Interviewer: An arginine sits just past a tryptophan and a phenylalanine on one strand of our target, a GIY-YIG nuclease family protein from Bacteroidota.

The target sequence is: MRQYNFFTYILTNHDRTVLYTGVTKDLEIRLIQHYFGSDNKDSFTAKYKCFYLVWFERHQYVQHAIDKEKQIKGLSRNKKIAMIEAENKNWTFLNKEIMEWPPIDPRADSSLRSE

The starting nanobody is: EVQLVESGGGLVQAGDSLRLSCTASGRTSNIYSMAWFRQAPGKEREFVSVIRLWKGKPDYADSVRGRFSISADSAKNTVYLQMNSLKPEDTAVYYCAVGISLASAGLYALSKLSHWGQGTQVTVSS

In silico complex, binder last:
């Protein structure tokens, strides 16, 4: 099935001091992966506990999402803050707008891991 | 710029069904949500239904919940409103609207609708 929803997104830690930029075709799954990726202690989001969504942008085409990610990664911290605050002045964690939060650990539900 | 075209309105009898559609064209890649509003003569425009363009839970005004169903086709940038069990009170011009900012995708969806269609008339006779 052809995909027409791609997302550029920014995560932060609880204290809103660290920023992470990414791209995904499934924001819900990606937020789960960031939250439960404890097996990879070396990942940026695991190391700095960047689980909280503060900004995202939907794109119909993947190349537009990738281009936006490159643009954001090239911005200074102050410019990233200004971009976030233009749409999310209070730095509200948007996770609950996307999915039930906190999520259920898919590895903890052994009834779904047959095969 | 985003342009919206509604269709599917008409004259029907109470108890009948209608399906409205709204197609967005132009700068559509950043549309987050699409919504339906309606306005009866002499009344203010009122919310009917909203849906995110992706894996979103639809929402409805209480007056239409259970009778109306909203759905989206993100490949065509089109939203549909299936209106069942129509009542004379549903008579109105129905307007499509879109949200193109982060605020329209969740926390601020209804207050940040930025582009509106021309409307399509729905008339329900008793």
């Amino acid at each position: 099935m052809r995909q027409y929803n791609f997302f550029t997104y920014i995560l932060t830690n609880h204290d809103r001091t660290v920023l992470y930029t990414g791209v995904t075709k499934d924001l819900e799954i990606r937020l789960i992966q960031h939250y439960f990726g404890s097996d990879n202690k070396d990942s940026f989001t695991a190391k700095y506990k960047c689980f909280y969504l503060v900004w995202f942008e939907r794109h119909q085409y993947v190349q537009h999402a990738i281009d936006k990610e490159k643009q954001i990664k090239g911005l200074s911290r102050n410019k990233k803050i200004a971009m976030i605050e233009a749409e999310n002045k209070n730095w509200t964690f948007l996770n609950k707008e996307i999915m039930e939060w906190p999520p259920i650990d898919p590895r903890a539900d052994s009834s779904l891991r047959s095969e | 710029e985003v342009q919206l075209v509604e269709s599917g309105g008409g004259l029907v009898q109470a108890g009948d069904s209608l399906r409205l559609s709204c197609t967005a064209s132009g700068r559509t890649s950043n549309i987050y949500s699409m919504a339906w509003f309606r306005q009866a003569p002499g009344k203010e425009r009122e919310f009917v239904s909203v849906i995110r363009l992706w894996k979103g839970k639809p929402d409805y005004a209480d007056s239409v919940r259970g009778r109306f169903s909203i759905s989206a086709d993100s490949a065509k940038n089109t939203v549909y409103l299936q209106m069942n069990s129509l009542k004379p009170e549903d008579t109105a011009v129905y307007y499509c609207a879109v949200g193109i900012s982060l605020a329209s995708a969740g926390l601020y969806a209804l207050s940040k609708l930025s582009h509106w269609g021309q409307g399509t008339q729905v008339t329900v006779s008793s």

How are edits judged?

Designer: Structures and outcomes alike are computed, with nothing measured in a lab. Each trial edits the parent sequence, the best nanobody so far. Numbering runs sequentially along each chain, without an antibody scheme.

Interviewer: What do S29D and N30G do in CDR1?

Designer: Predicted affinity rises sharply, and both enter the parent sequence. The starting nanobody cannot be placed reliably. Now its Asp29 hydrogen-bonds to target His59 and His64, while Gly30 bonds backbone to backbone with target Arg58. A carboxylate suits histidine donors, and glycine may allow a close approach, but their contributions are not separated.

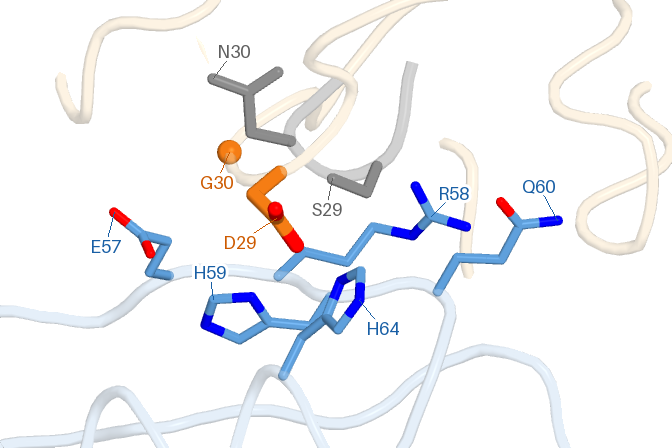
S29D and N30G near target Arg58, His59 and His64, with old side chains gray, new ones orange and target residues blue. These views use one predicted model apiece and draw its polar contacts as dashes; some don't hold up in repeat predictions, and the text doesn't count them.

Interviewer: And W54Y in CDR2 with A105F in CDR3?

Designer: The pair is predicted to be tolerated, without gain, and is not kept. Tyr54 retains target Phe7 and Phe56 but trades Asn5 and Arg58 for Leu27 and Ile98. Phe105 covers more target surface than alanine. Polar contacts come and go elsewhere, perhaps evening things out.

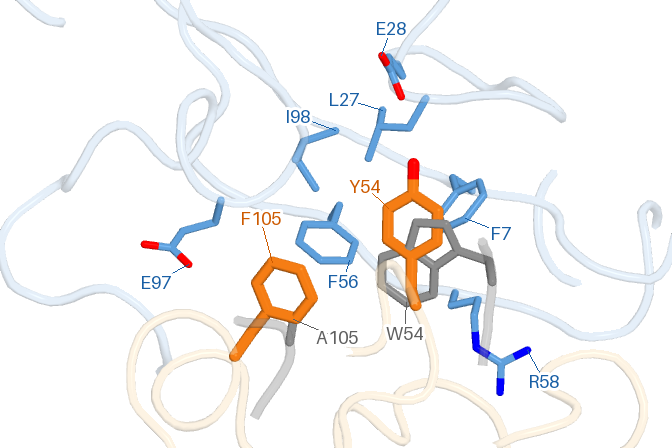
W54Y and A105F near target Phe7, Phe56 and Ile98.

Interviewer: What about D29T with A105M?

Designer: Predicted affinity falls, so the parent sequence stands. Thr29 leaves both target histidines and rests against Glu57. Met105 reaches target Phe56 and Glu97, apparently without compensating.

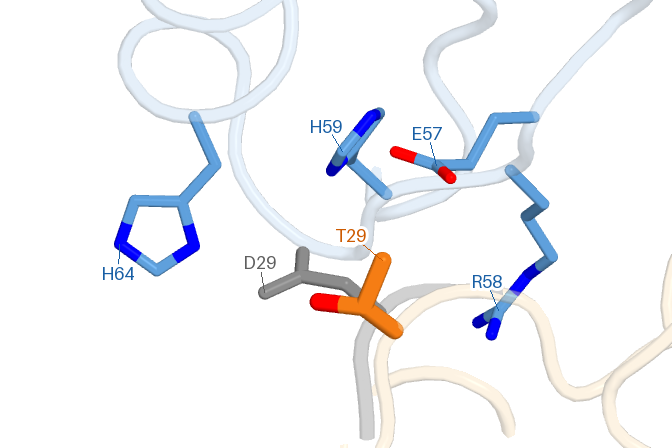
D29T near target Glu57, His59 and His64.

Interviewer: How do W54I and the CDR3 edit L102Y fare?

Designer: They are predicted to be very damaging and are dropped. Of tryptophan's target partners, Ile54 keeps only Phe7. Tyr102 loses leucine's contact with target Trp55 and its backbone hydrogen bond to Glu87. Either edit could be responsible.

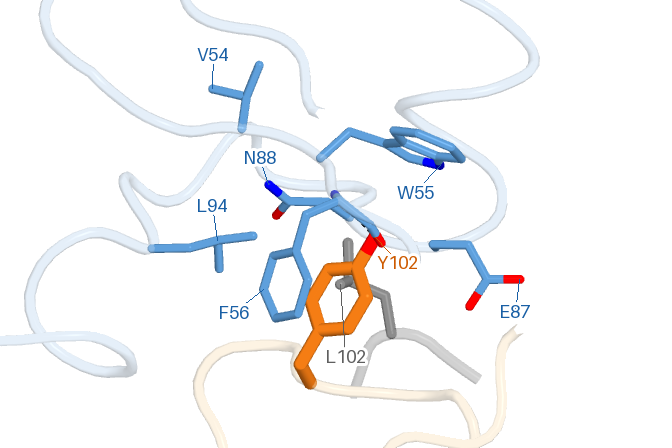
L102Y near target Trp55, Phe56, Glu87 and Leu94.

Interviewer: And Y32H in CDR1 with I100T in CDR3?

Designer: Predicted affinity rises, and both carry forward. His32 still lies against target Phe56 and Arg58, with its hydrogen bond moving from the former's backbone to the latter's. Where isoleucine has no lasting contact, Thr100 offers a hydroxyl and bonds to target Glu87, which releases the backbone of binder Leu102.

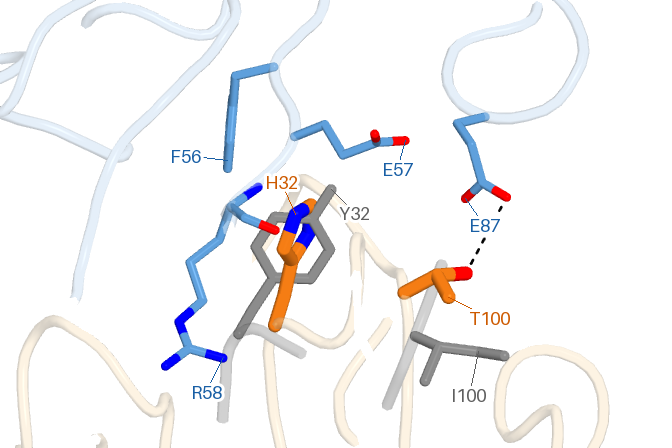
Y32H and I100T near target Phe56, Arg58 and Glu87.

Interviewer: What happens with D29T and G30D?

Designer: Predicted affinity falls steeply, and neither stays. The model can no longer place the nanobody reliably. Both edits alter residues that bond to the target, at its histidines and its Arg58 backbone, so the blame cannot be divided.

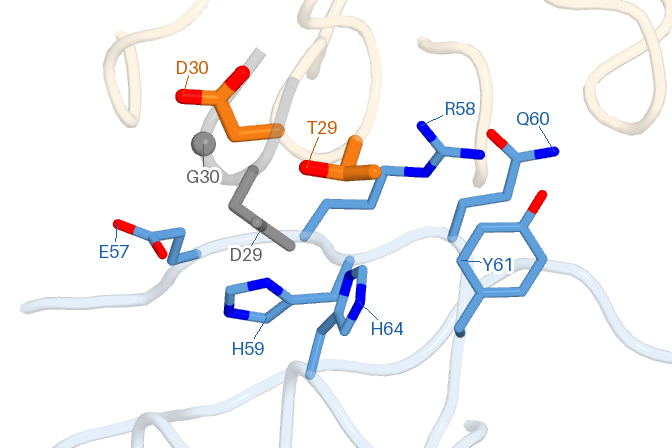
D29T and G30D near target Arg58, His59 and His64.

Interviewer: And G30S alone?

Designer: It is predicted to be severely damaging and is rejected. One small side chain is enough to leave the binding mode uncertain. Pairing with the target Arg58 backbone probably needs glycine's small size or its unusual backbone angles.

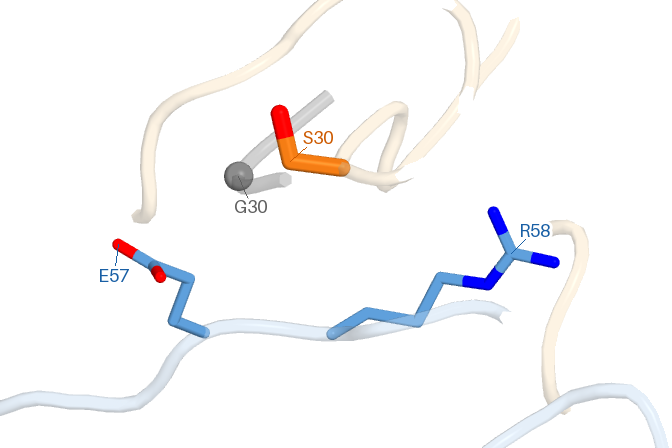
G30S near target Glu57 and Arg58.

Interviewer: What does S104T do in CDR3?

Designer: Predicted affinity holds about level, and serine stays. Both residues bond to target Glu97 through backbone and side chain, consistent with their shared hydroxyl.

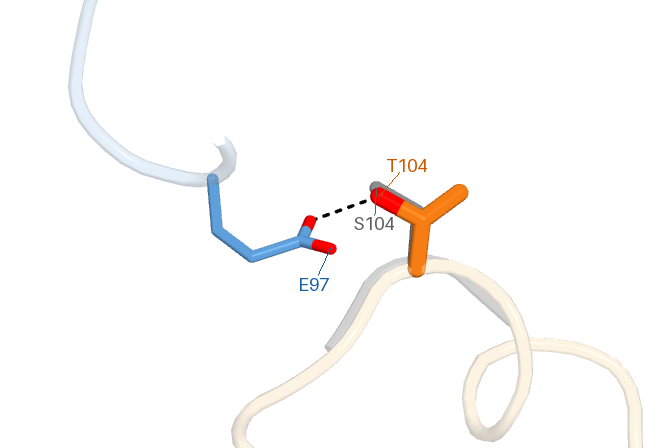
S104T near target Glu97.

Interviewer: How about G30A with K55N in CDR2?

Designer: There is a large fall in predicted affinity, so both are discarded. No dependable complex emerges. In the parent sequence, Lys55 bonds to the backbone of target Glu97. Replacing it may matter, though G30S suggests that losing glycine could suffice.

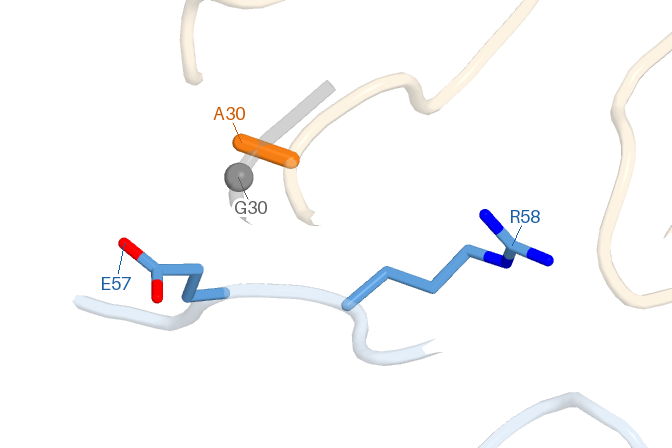
G30A near target Glu57 and Arg58.

Interviewer: And W54I by itself?

Designer: It is predicted to be advantageous and joins the parent sequence. The smaller hydrophobic side chain keeps target Phe7 and Phe56 while giving up Asn5, and binder Ile31 gains a backbone hydrogen bond to target Arg58. The loops may settle better around it. This casts suspicion on L102Y in the earlier pair, although the parent sequence differs.

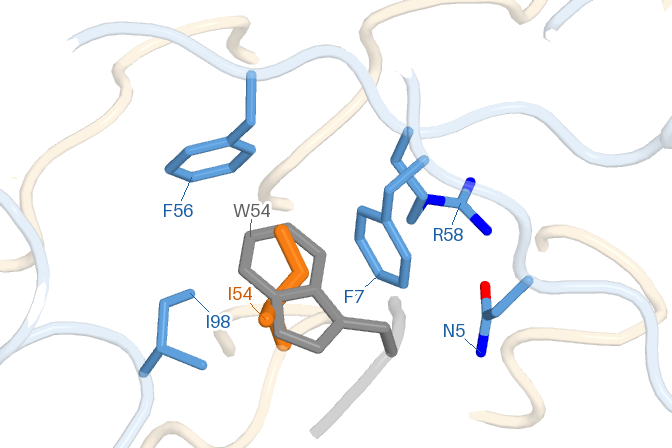
W54I near target Asn5, Phe7 and Phe56.

Interviewer: What follows from I31L in CDR1 with K55G?

Designer: Predicted affinity falls a long way, and neither is kept. Leu31 preserves the backbone bond to target Arg58. In this parent sequence, Lys55 forms a salt bridge with target Glu28, which glycine cannot make. Framework Ala75 also loses target Tyr4 and Gln60.

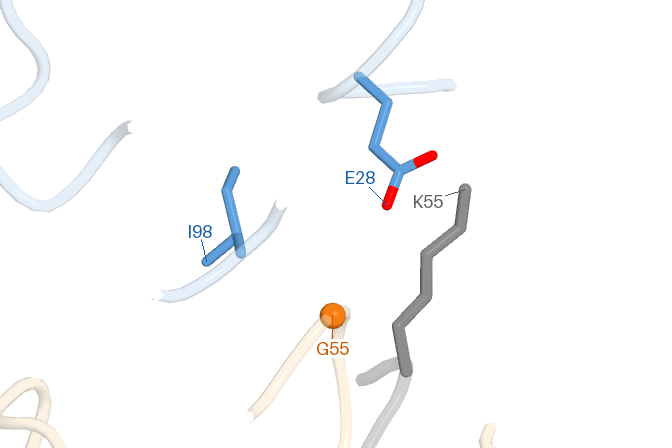
K55G near target Glu28 and Ile98.

Interviewer: And K55D with T100I?

Designer: That pair is predicted to be heavily damaging and is set aside. Asp55 loses the bridge to target Glu28 and may be repelled by it, while Ile100 has no hydroxyl for target Glu87. Binder Ser104 also lets go of target Glu97, and contacts gained elsewhere apparently cannot compensate.

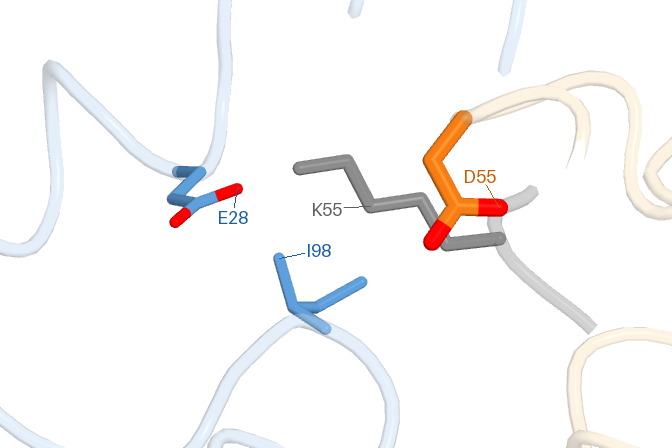
K55D near target Glu28 and Ile98.

Interviewer: What about T28K in CDR1 with I54L?

Designer: Predicted affinity falls sharply, leaving the parent sequence unchanged. Either residue at binder position 28 only grazes the target. Leu54 shifts from target Phe56 toward Leu27 and Ile98, and binder Ile31 and Thr100 lose their hydrogen bonds. Side-chain branching may matter, but the edit is not isolated.

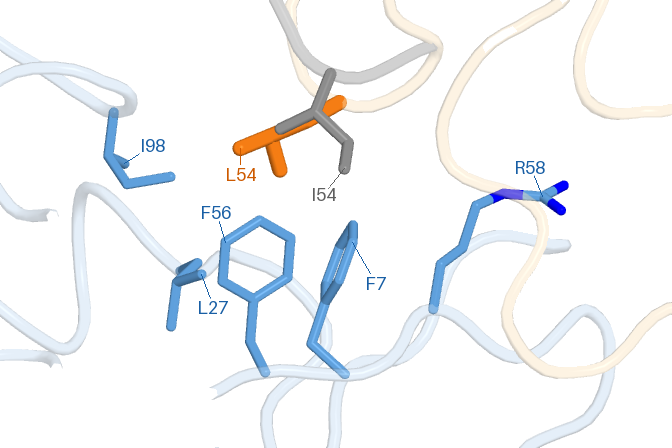
I54L near target Phe7, Leu27, Phe56 and Ile98.

Interviewer: And I54L with its CDR2 neighbour L53D?

Designer: They are predicted to be damaging and are not adopted. Asp53 lies against target Arg58 as leucine does, with no salt bridge despite the opposite charges. Leu54 keeps both target phenylalanines and adds Leu27 and Ile98. The nanobody sits differently, and these contacts alone do not explain the loss.

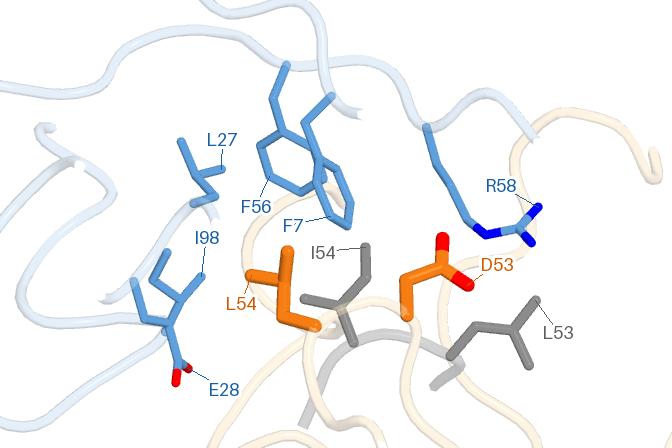
L53D and I54L near target Phe7, Phe56 and Arg58.

Interviewer: How do L102I and S104A compare?

Designer: Predicted affinity falls, so neither carries forward. Ile102 touches the same target residues as leucine. Ala104 keeps the backbone bond to target Glu97 but lacks the hydroxyl for the side-chain bond, and binder Thr100 loses target Glu87. Those polar losses are a plausible cause.

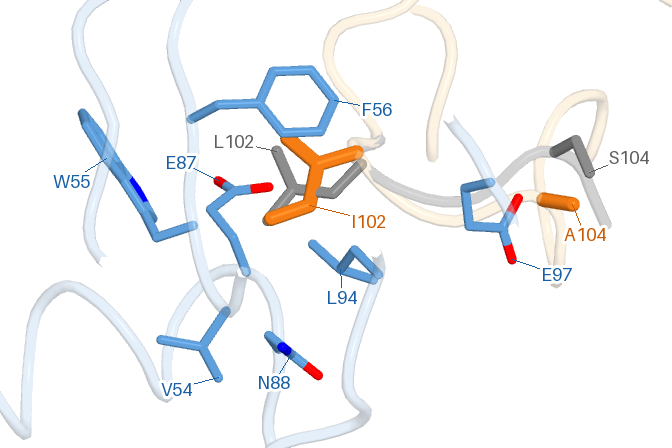
L102I and S104A near target Trp55, Phe56, Leu94 and Glu97.

Interviewer: What of D29E with H32D?

Designer: A steep fall in predicted affinity rules them out. The nanobody has no trustworthy placement. Glutamate keeps the charge but may be too long for the target histidines, while Asp32 lacks the ring that rests on target Phe56 and Arg58.

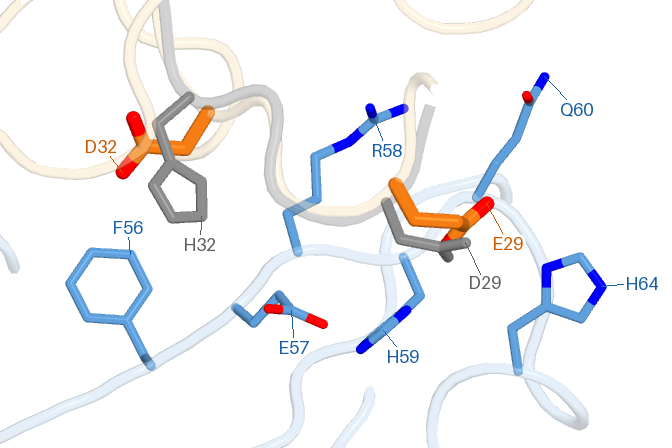
D29E and H32D near target Phe56, Arg58, His59 and His64.

Interviewer: And K55R with S104T?

Designer: Together they are predicted to be very damaging, and the parent sequence stands. Arg55 stays positive yet misses the bridge to target Glu28. Thr104 merely brushes target Glu97, and binder Thr100 loses its bond. Since S104T alone is tolerated in an earlier parent sequence, arginine or the combination is the likelier cause.

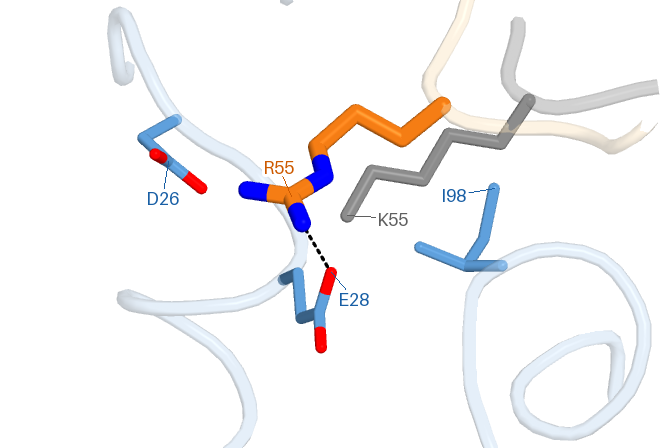
K55R near target Asp26, Glu28 and Ile98.

Interviewer: What do L53H and S104N do?

Designer: Predicted affinity falls greatly, and both are dropped. His53 still meets target Arg58, but Asn104 loses serine's bonds to target Glu97, perhaps because its amide fits poorly. Binder Ile31, Arg52 and Thr100 lose hydrogen bonds too.

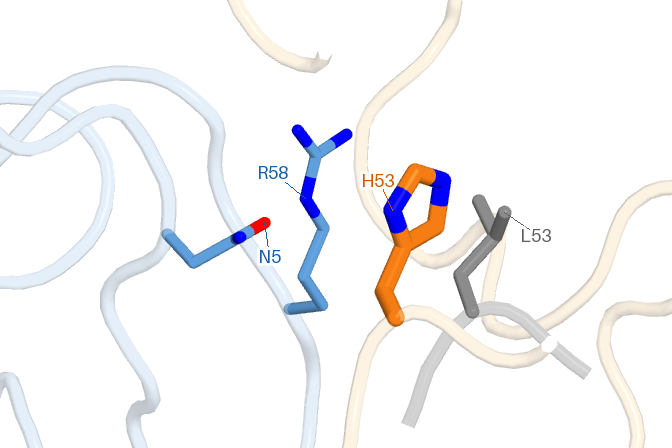
L53H near target Asn5 and Arg58.

Interviewer: Which design comes out best?

Designer: The one carrying S29D, N30G, Y32H, W54I and I100T, with a confidently modelled interface and predicted affinity far above the start.

Its sequence is: EVQLVESGGGLVQAGDSLRLSCTASGRTDGIHSMAWFRQAPGKEREFVSVIRLIKGKPDYADSVRGRFSISADSAKNTVYLQMNSLKPEDTAVYYCAVGTSLASAGLYALSKLSHWGQGTQVTVSS

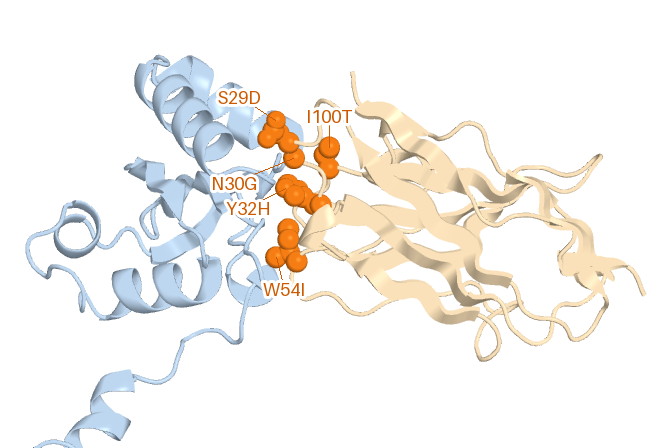
The final complex, with the target pale blue, the binder pale orange and side chains that differ from the start as orange spheres.

Interviewer: So what does this target want from a binder?

Designer: The predictions favor a CDR1 lying close along the strand around target Arg58. That means Asp29 for target His59 and His64, Gly30 for backbone pairing, and His32 to supply both a ring and a hydrogen bond.

They also favor aliphatic side chains on the aromatic patch, with binder Ile54 against target Phe7 and Phe56, and binder Leu102 against target Trp55, Phe56 and Leu94. The target's glutamates take polar partners: binder Lys55 for Glu28, and the small hydroxyl residues Thr100 and Ser104 for Glu87 and Glu97.

The clearest thing to avoid is a side chain at binder position 30. Replacing Asp29, Leu53, Lys55 or Leu102 also accompanies lower predicted affinity, even with similar chemistry, though that evidence comes only from paired edits.